The target is a DUF1492 domain-containing protein from Lentilactobacillus hilgardii.

Target sequence: MMKKISAKQQRAIDALKHDSDNQLLIQKLQWESTNTDHGDQIENNPQLRDLIYTHEVIKHCLANTSAPTRAIITDMYLHQSDLNTEGIAQKLHMTRRTLYNRRKKFLDELIRLLG

Starting nanobody, numbered sequentially along the chain: QVQLQESGGGLVQAGGSLTLSCAVSGLTSSIKQLGWFRQAPGKEREFVAAIILRGDLLYYTDSVKGRFTISRDNAKNTVFLQMNSLKPEDTAVYYCAAGGTYLIEYFKRPENINYWGQGTQVTVSS

This is the structural model for those sequences.
């Protein structure tokens, strides 16, 4: 049974999917802040500030969840598998219902922290 | 401007507990993290724990995980470090710190800290 993704869940999913690109952008902006004449603080750049917070929230959520849930989020969003949801559930030795319930719990916390 | 005042240090036996407090005044929205560092004699100041104020995200150095807890009060004027199962290697001057970044790896570096307290001594005897 497929469950519909709420608008809030979709925004959290989008943040997860973009996180590796955001991490690279953060690293680039940190390098530029350190190695240029501007003297700008990293957090004085509003774009960088929001990207950093989003990345830190994702890191925190991944660190404070269970290994099965971390594997779900990784395979679905961070390093996306070629498998469909059933294939991921089988790979991870769980039902689709269990996969969706674990994902929902993770996304709800991520949504709460991203505010 | 932001001012930090530590208290609660002292002498304690190994295996004991202490609670450090940091009174924070002048906190502005530009401050993103509060935390604790420590400096043992002859060593560099090192990161202990931090809280990112926006989501109350907690971070700890590996050697204190499970033993130390950072928290703050409901009025958000005081940051605490609850230290349990203390070991002689925890002996140090403990400093409260405030930083203007959400990036934890940047905050962990003492040279990036915007405001320091004056420190409180913790001595753990065997």
């Amino acid at each position: 049974m497929m469950k519909k993704i709420s608008a809030k869940q979709q925004r959290a999913i989008d943040a997860l999917k973009h996180d590796s690109d955001n991490q690279l952008l953060i690293q680039k902006l940190q390098w530029e802040s350190t190695n240029t004449d501007h003297g700008d603080q990293i957090e004085n750049n509003p774009q960088l500030r929001d990207l950093i917070y989003t990345h830190e929230v994702i890191k925190h959520c991944l660190a404070n969840t269970s290994a099965p849930t971390r594997a779900i989020i990784t395979d679905m969003y961070l390093h996306q598998s070629d498998l469909n949801t059933e294939g991921i559930a089988q790979k991870l030795h769980m039902t689709r219902r269990t996969l969706y319930n674990r994902r929902k719990k993770f996304l709800d916390e991520l949504i709460r922290l991203l505010g | 401007q932001v001012q930090l005042q530590e208290s609660g240090g002292g002498l304690v036996q190994a295996g004991g507990s202490l609670t450090l407090s940091c009174a924070v005044s002048g906190l502005t929205s530009s401050i993103k993290q509060l935390g604790w560092f420590r400096q043992a004699p002859g060593k560099e100041r090192e990161f202990v724990a931090a809280i990112i104020l926006r989501g109350d995200l907690l971070y700890y150095t590996d050697s204190v995980k499970g033993r130390f807890t950072i928290s703050r009060d409901n009025a958000k004027n005081t940051v605490f470090l609850q230290m349990n199962s203390l070991k002689p290697e925890d002996t140090a001057v403990y400093y409260c710190a405030a930083g203007g970044t959400y990036l934890i790896e940047y905050f962990k570096r003492p040279e990036n800290i915007n405001y320091w307290g004056q420190g409180t001594q913790v001595t753990v005897s065997s």

Every structure here is computed, and the effect of each change is inferred from how a prediction model rates the interface, with nothing measured.

The first round is L58I, which, per the model, probably leaves recognition of the target intact. Leu58, in the binder's CDR2, only grazes target His60, and isoleucine does the same. Moving a branch point on so peripheral a side chain gives the interface nothing new, and the starting design remains the incumbent.

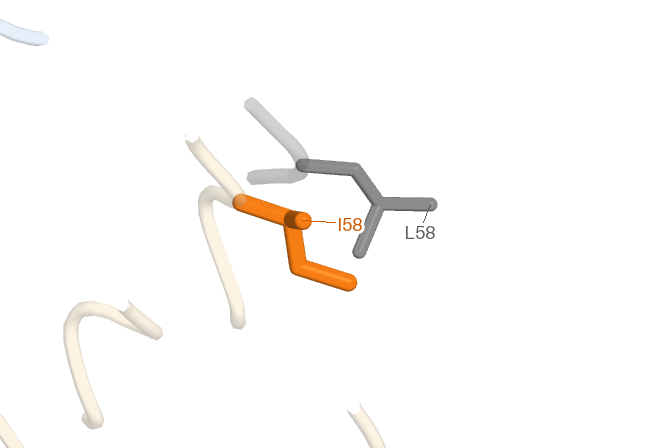
L58I, with no target residue near enough to draw; close-ups show the old side chain in gray, the new one in orange and target residues in blue. Only one of the repeated predictions is pictured each time, with dashes for its possible hydrogen bonds; the text counts only contacts that most of the models share.

Next comes N114D, and neither it nor the incumbent is predicted to be the better binder. Position 114 lies in the binder's CDR3 but makes no lasting contact with the target as either asparagine or aspartate. The added charge has no partner there, and we keep the asparagine.

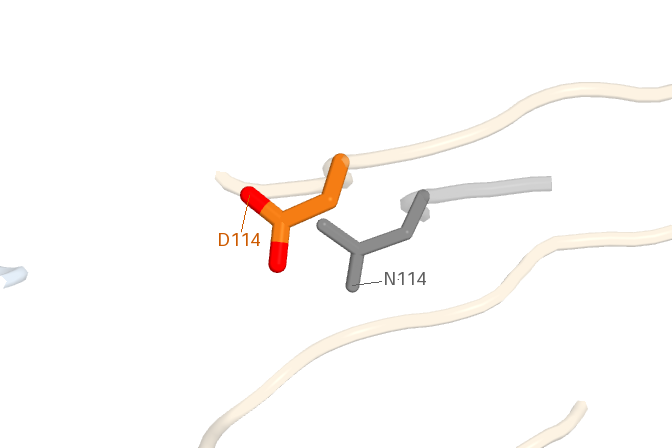
N114D, with no target residue near enough to draw.

What L58Y does to predicted binding is leave it about as it is. The tyrosine ring, for all its size, still only brushes target His60. Nearby, binder Arg54 picks up a backbone hydrogen bond with target Tyr53 and binder Leu57 settles against target Glu56, but these bring no clear benefit. Leu58 stays.

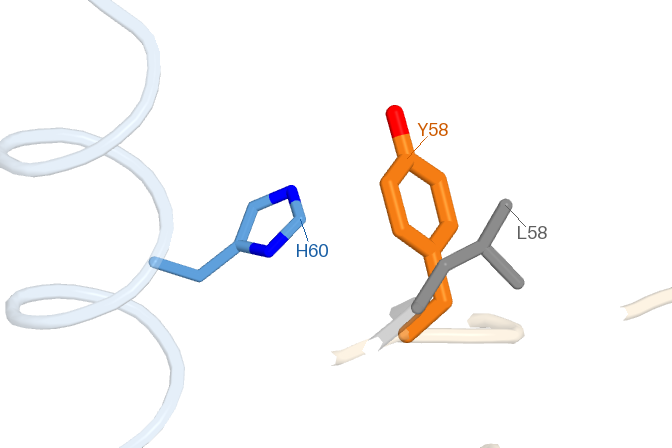
L58Y beside target His60.

For I104F, the computed call on binding is favorable. Ile104, in the binder's CDR3, makes a backbone hydrogen bond with target Glu56 and also rests against that residue. Phenylalanine keeps the hydrogen bond but gives up the packing, while binder Leu57 now lies against Glu56. The ring may help the loops seat themselves, though that same Leu57 contact came with L58Y to no effect, so the contacts do not really explain the gain. I104F becomes the incumbent.

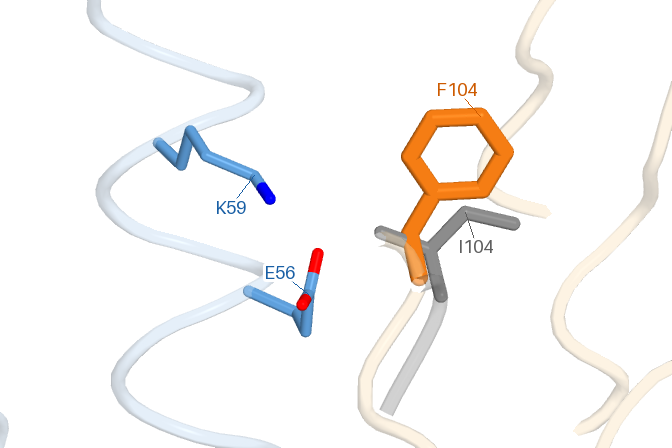
I104F with target Glu56 and Lys59.

G100S on this new background is a probable wash in the prediction. Gly100 of CDR3 just reaches target Glu43, and serine gets no firmer hold despite its hydroxyl. Binder Tyr102 also loses a contact with target Ile52. There is evidently room for a small side chain, but the incumbent stands.

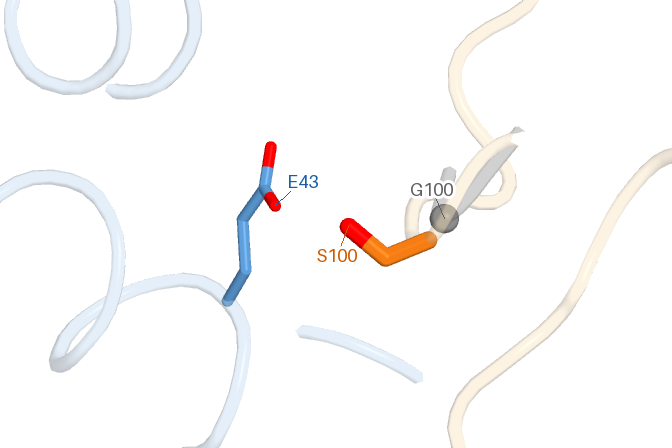
G100S beside target Glu43.

Setting I52Y+R54Y+F104H against the incumbent, the predicted advantage goes to the incumbent by a wide margin. In the incumbent, binder Ile52 lies against target Tyr53 and Glu56, and binder Arg54 both leans on Tyr53 and forms a salt bridge with target Asp50. Phe104 supplies its backbone bond to Glu56. The variant cannot be placed on the target with any confidence. Crowding by the new CDR2 rings and loss of the positive charge are plausible causes, but we cannot divide the blame among the three changes.

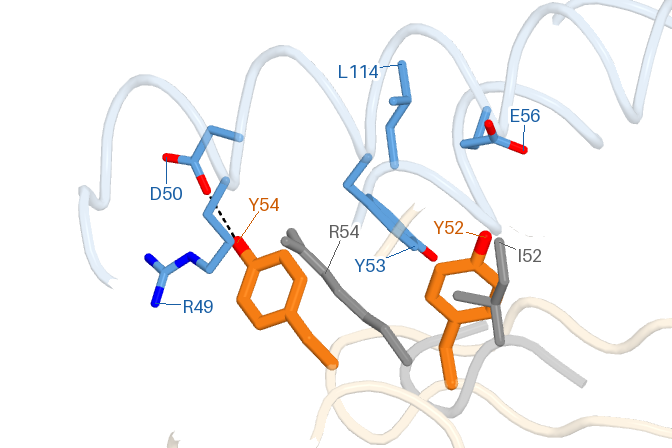
R54Y and I52Y with target Arg49, Asp50, Tyr53, Glu56 and Leu114.

N114D returns, now alongside Phe104, and the model suggests that it leaves recognition much the same. Again, neither asparagine nor aspartate engages the target steadily, so this part of CDR3 appears to lie outside the binding surface. The change is not kept.

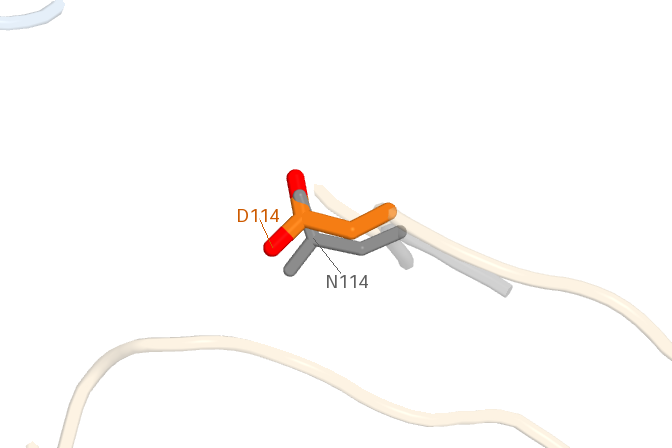
N114D on the Phe104 background, with no target residue close enough to appear.

Between L58E and the incumbent, the prediction finds no better binder. Binder Glu58 makes a backbone hydrogen bond with target His60, and its neighbor Tyr59 comes to rest on the same histidine, while binder Tyr102 loses touch with target Ile52. With aliphatic, aromatic and acidic replacements all faring alike, the side chain at 58 seems to matter little. We stay with leucine.

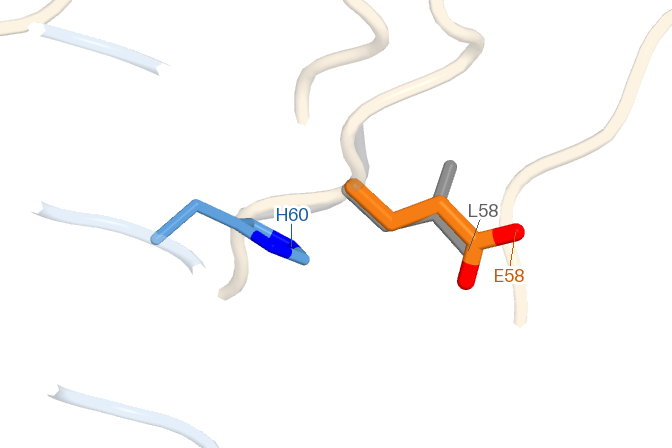
L58E beside target His60.

K32D+G100S+T101G strengthens predicted binding. Lys32, in the binder's CDR1, holds a positive charge close to target Arg49, and aspartate turns that repulsion into a salt bridge. In CDR3, removing the Thr101 side chain costs a hydrogen bond to target Glu43, but Ser100 now supplies one. Binder Tyr102 gains a hydrogen bond to Arg49 while leaving target Ile52, and binder Tyr59 packs against target His60.

The charge reversal is the most appealing explanation, but it is not tested alone. G100S did nothing by itself, although it may act differently next to a glycine. All three changes pass into the new incumbent.

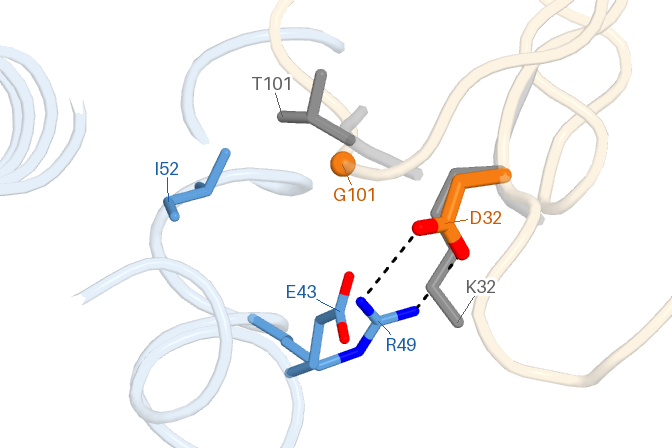
K32D and T101G with target Glu43, Arg49 and Ile52.

For Y59L, the modelled effect on binding is unfavorable. Tyr59 in the binder's CDR2 does two jobs, hydrogen bonding to target Glu56 and lying against target His60. Leucine cannot make the bond and scarcely reaches the histidine. The neighbors shift too: binder Ile52 comes off Glu56, and binder Leu57 comes off target Val57. A new backbone bond between binder Arg54 and target Tyr53, and packing of binder Phe104 against Glu56, apparently fail to compensate. Tyr59 stays.

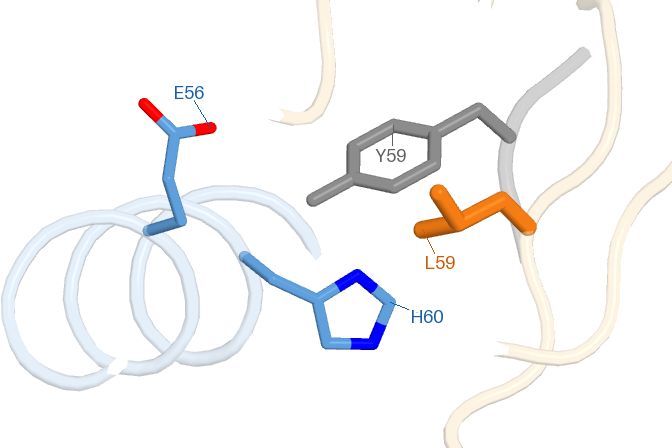
Y59L with target Glu56 and His60.

R54I is predicted to be a severe impairment. The long arginine side chain in CDR2 lies along target Tyr53 and ends in a salt bridge with target Asp50. Isoleucine is short, branched and uncharged, and with it the model finds no reliable way to dock the binder. Because this is a single change, it points directly to Arg54 as an anchor, probably through both charge and reach. Losing that arginine could also be enough to explain the result of I52Y+R54Y+F104H. The incumbent is unchanged.

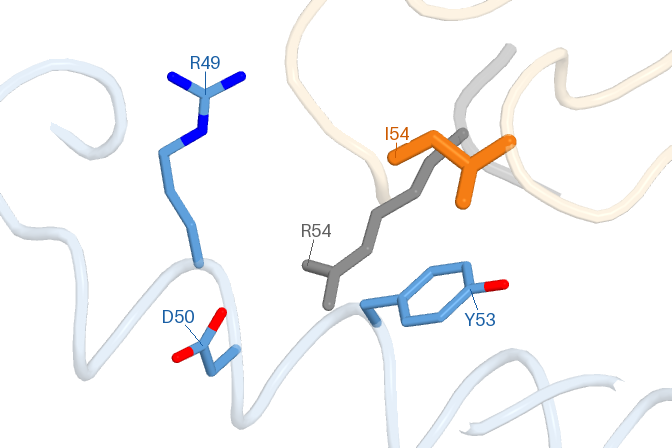
R54I with target Arg49, Asp50 and Tyr53.

With L103D against the incumbent, the computed advantage goes to the variant, and it is large. Leu103 in CDR3 packs against target Ile26, Gln30 and Ile52, which looks like a sensible home for a leucine. Aspartate abandons all of that and puts a negative charge near target Glu56. The only contact gained elsewhere is between binder Leu57 and target Tyr53.

These contacts do not account for the result, and on their own they would suggest the opposite. Perhaps the leucine was holding the loop in a position that suited the rest of the interface less well, but that is conjecture. L103D is carried forward.

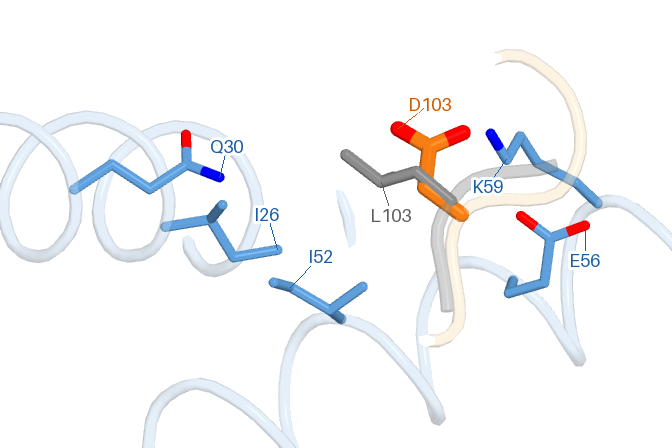
L103D with target Ile26, Gln30, Ile52, Glu56 and Lys59.

Y59H, according to the model, probably impairs recognition of the target. Histidine is aromatic and can hydrogen bond, but here it makes no stable contact, losing both the tyrosine's bond to target Glu56 and its packing against target His60. Binder Leu57 also slips off target Tyr53. The smaller ring presumably cannot put a donor where the tyrosine hydroxyl sits, so Tyr59 is retained.

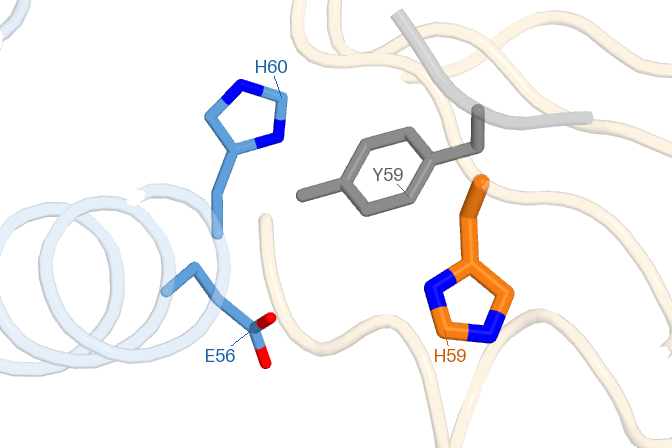
Y59H with target Glu56 and His60.

Of I52T+D103G+F104L and the incumbent, the better predicted binder is the incumbent, by far. Binder Thr52 no longer holds target Tyr53 and Glu56 as isoleucine does, Gly103 only skims Glu56, and Leu104 lacks the backbone bond to it. The losses spread: binder Leu57 leaves Tyr53, binder Tyr59 leaves target His60, and binder Tyr102 loses its hydrogen bond to target Arg49.

New contacts do appear, from binder Ser29 to target Arg49, binder Ser30 to target Glu43, and binder Arg54 to the backbone of target Leu114. The pattern suggests that the nanobody has shifted into a poorer fit, though no single change can be held responsible. None is kept.

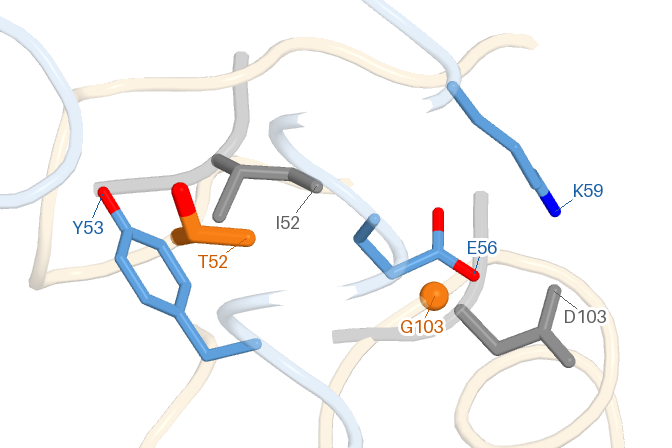
D103G and I52T with target Tyr53, Glu56 and Lys59.

What G101Y does to modelled binding is weaken it. Gly101 in CDR3 has only a glancing contact with target Arg49, whereas tyrosine hydrogen bonds to target Gln30 and packs against target Ile42 and Ile52. That looks like a gain on paper, so the contacts alone do not explain the decline. The loop may need a small or flexible residue here. It is also suggestive that the tyrosine reaches part of the patch Leu103 used to occupy. Gly101 stays.

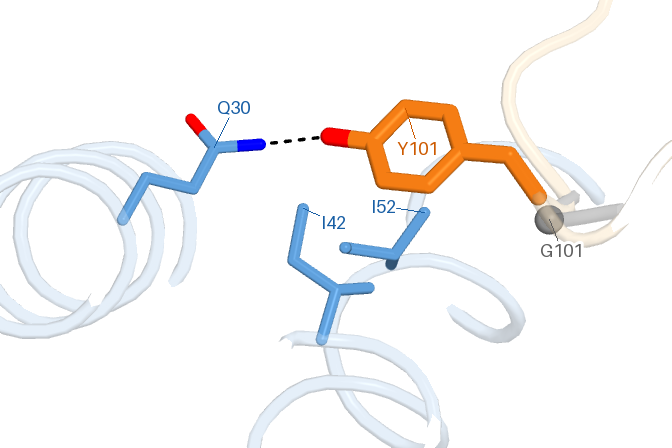
G101Y with target Gln30, Ile42 and Ile52.

The computed verdict on L57D+D103Y+F104Y is strongly unfavorable. Binder Leu57 has the broadest footprint in CDR2, nestling among target Tyr53, Glu56, Val57, His60 and Leu113. Aspartate would put a charge into that largely nonpolar seat, next to a glutamate. Meanwhile, position 103 becomes bulky again, and the ring at 104 gains a hydroxyl. The model gives no trustworthy arrangement for the complex. L57D is a natural suspect, but the changes are not separated, and the incumbent holds.

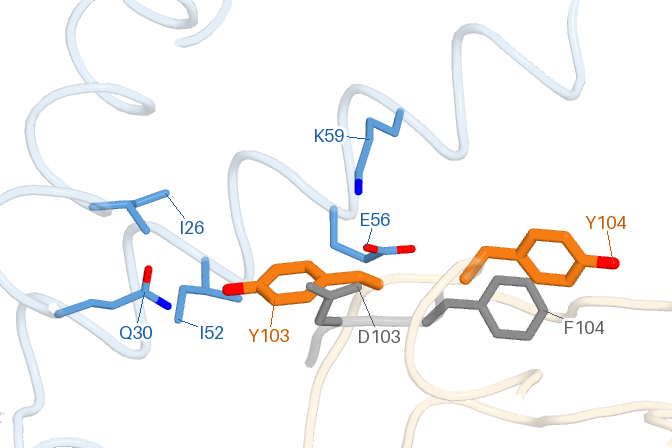
D103Y and F104Y, with the variant laid onto the earlier design's pose, beside target Ile26, Gln30, Ile52, Glu56 and Lys59.

Y59N comes out of the prediction as a large impairment. Asparagine is polar but short, and it keeps neither the hydrogen bond to target Glu56 nor the contact with target His60. Binder Gly55 also loses a backbone hydrogen bond with target Tyr53, and new packing of binder Phe104 against Glu56 does not make up for it. Leucine, histidine and asparagine all fall short, which suggests that the site needs tyrosine's combination of ring, length and terminal hydroxyl. Tyr59 is kept.

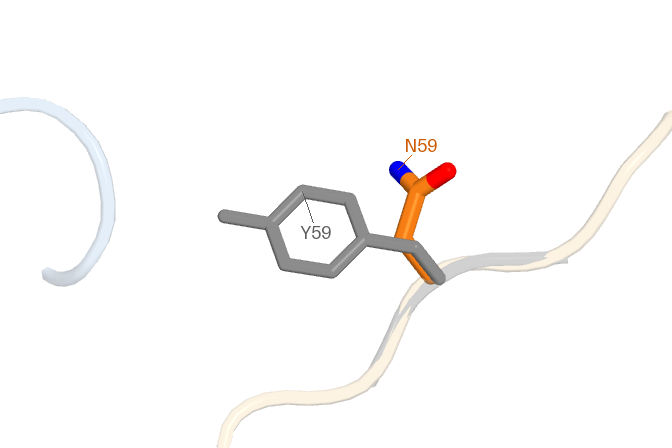
Y59N, with the old binder laid onto the new pose and no target residue near enough to draw.

The best design overall is therefore the incumbent established by L103D, which carries K32D+G100S+T101G+L103D+I104F. It is predicted to bind far better than the starting nanobody, and its interface is modelled with confidence.

Its sequence: QVQLQESGGGLVQAGGSLTLSCAVSGLTSSIDQLGWFRQAPGKEREFVAAIILRGDLLYYTDSVKGRFTISRDNAKNTVFLQMNSLKPEDTAVYYCAAGSGYDFEYFKRPENINYWGQGTQVTVSS

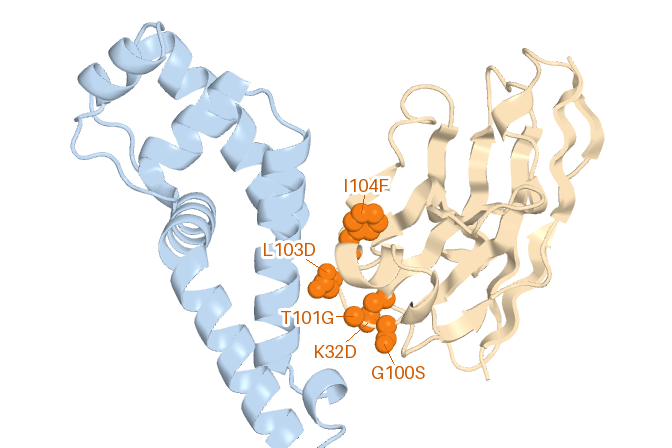
The final complex, with the target in pale blue, the binder in pale orange and the side chains that differ from the start as orange spheres.

What the predictions favor is a binder fitted to the target's helical surface from Arg49 to His60, centered on Tyr53 and Glu56. CDR2 carries much of the interface. It wants arginine at 54 to pair with target Asp50 and lie along Tyr53, and tyrosine at 59 to bond with Glu56 and cover His60. Single changes support both choices. The nonpolar Ile52 and Leu57 of the binder also look worth preserving, although they were only replaced in combination with other changes.

Around target Arg49, the favored design has an aspartate at binder position 32 and Tyr102 for hydrogen bonding and packing. The rest of the CDR3 contact loop does best with small residues at 100 and 101, aspartate at 103, and phenylalanine at 104, with its backbone bond to target Glu56. The preference for Asp103 is strong but unexplained. Binder positions 58 and 114 are indifferent to the replacements tried.

The predictions argue against giving up Arg54, shortening Tyr59 or putting a large ring at 101, and, less directly, against a positive charge facing target Arg49 or an acid at binder position 57. They also give no reason to chase the target's patch around Gln30 and Ile52, since both comparisons involving a single change at 101 or 103 favor the side chain that leaves it alone.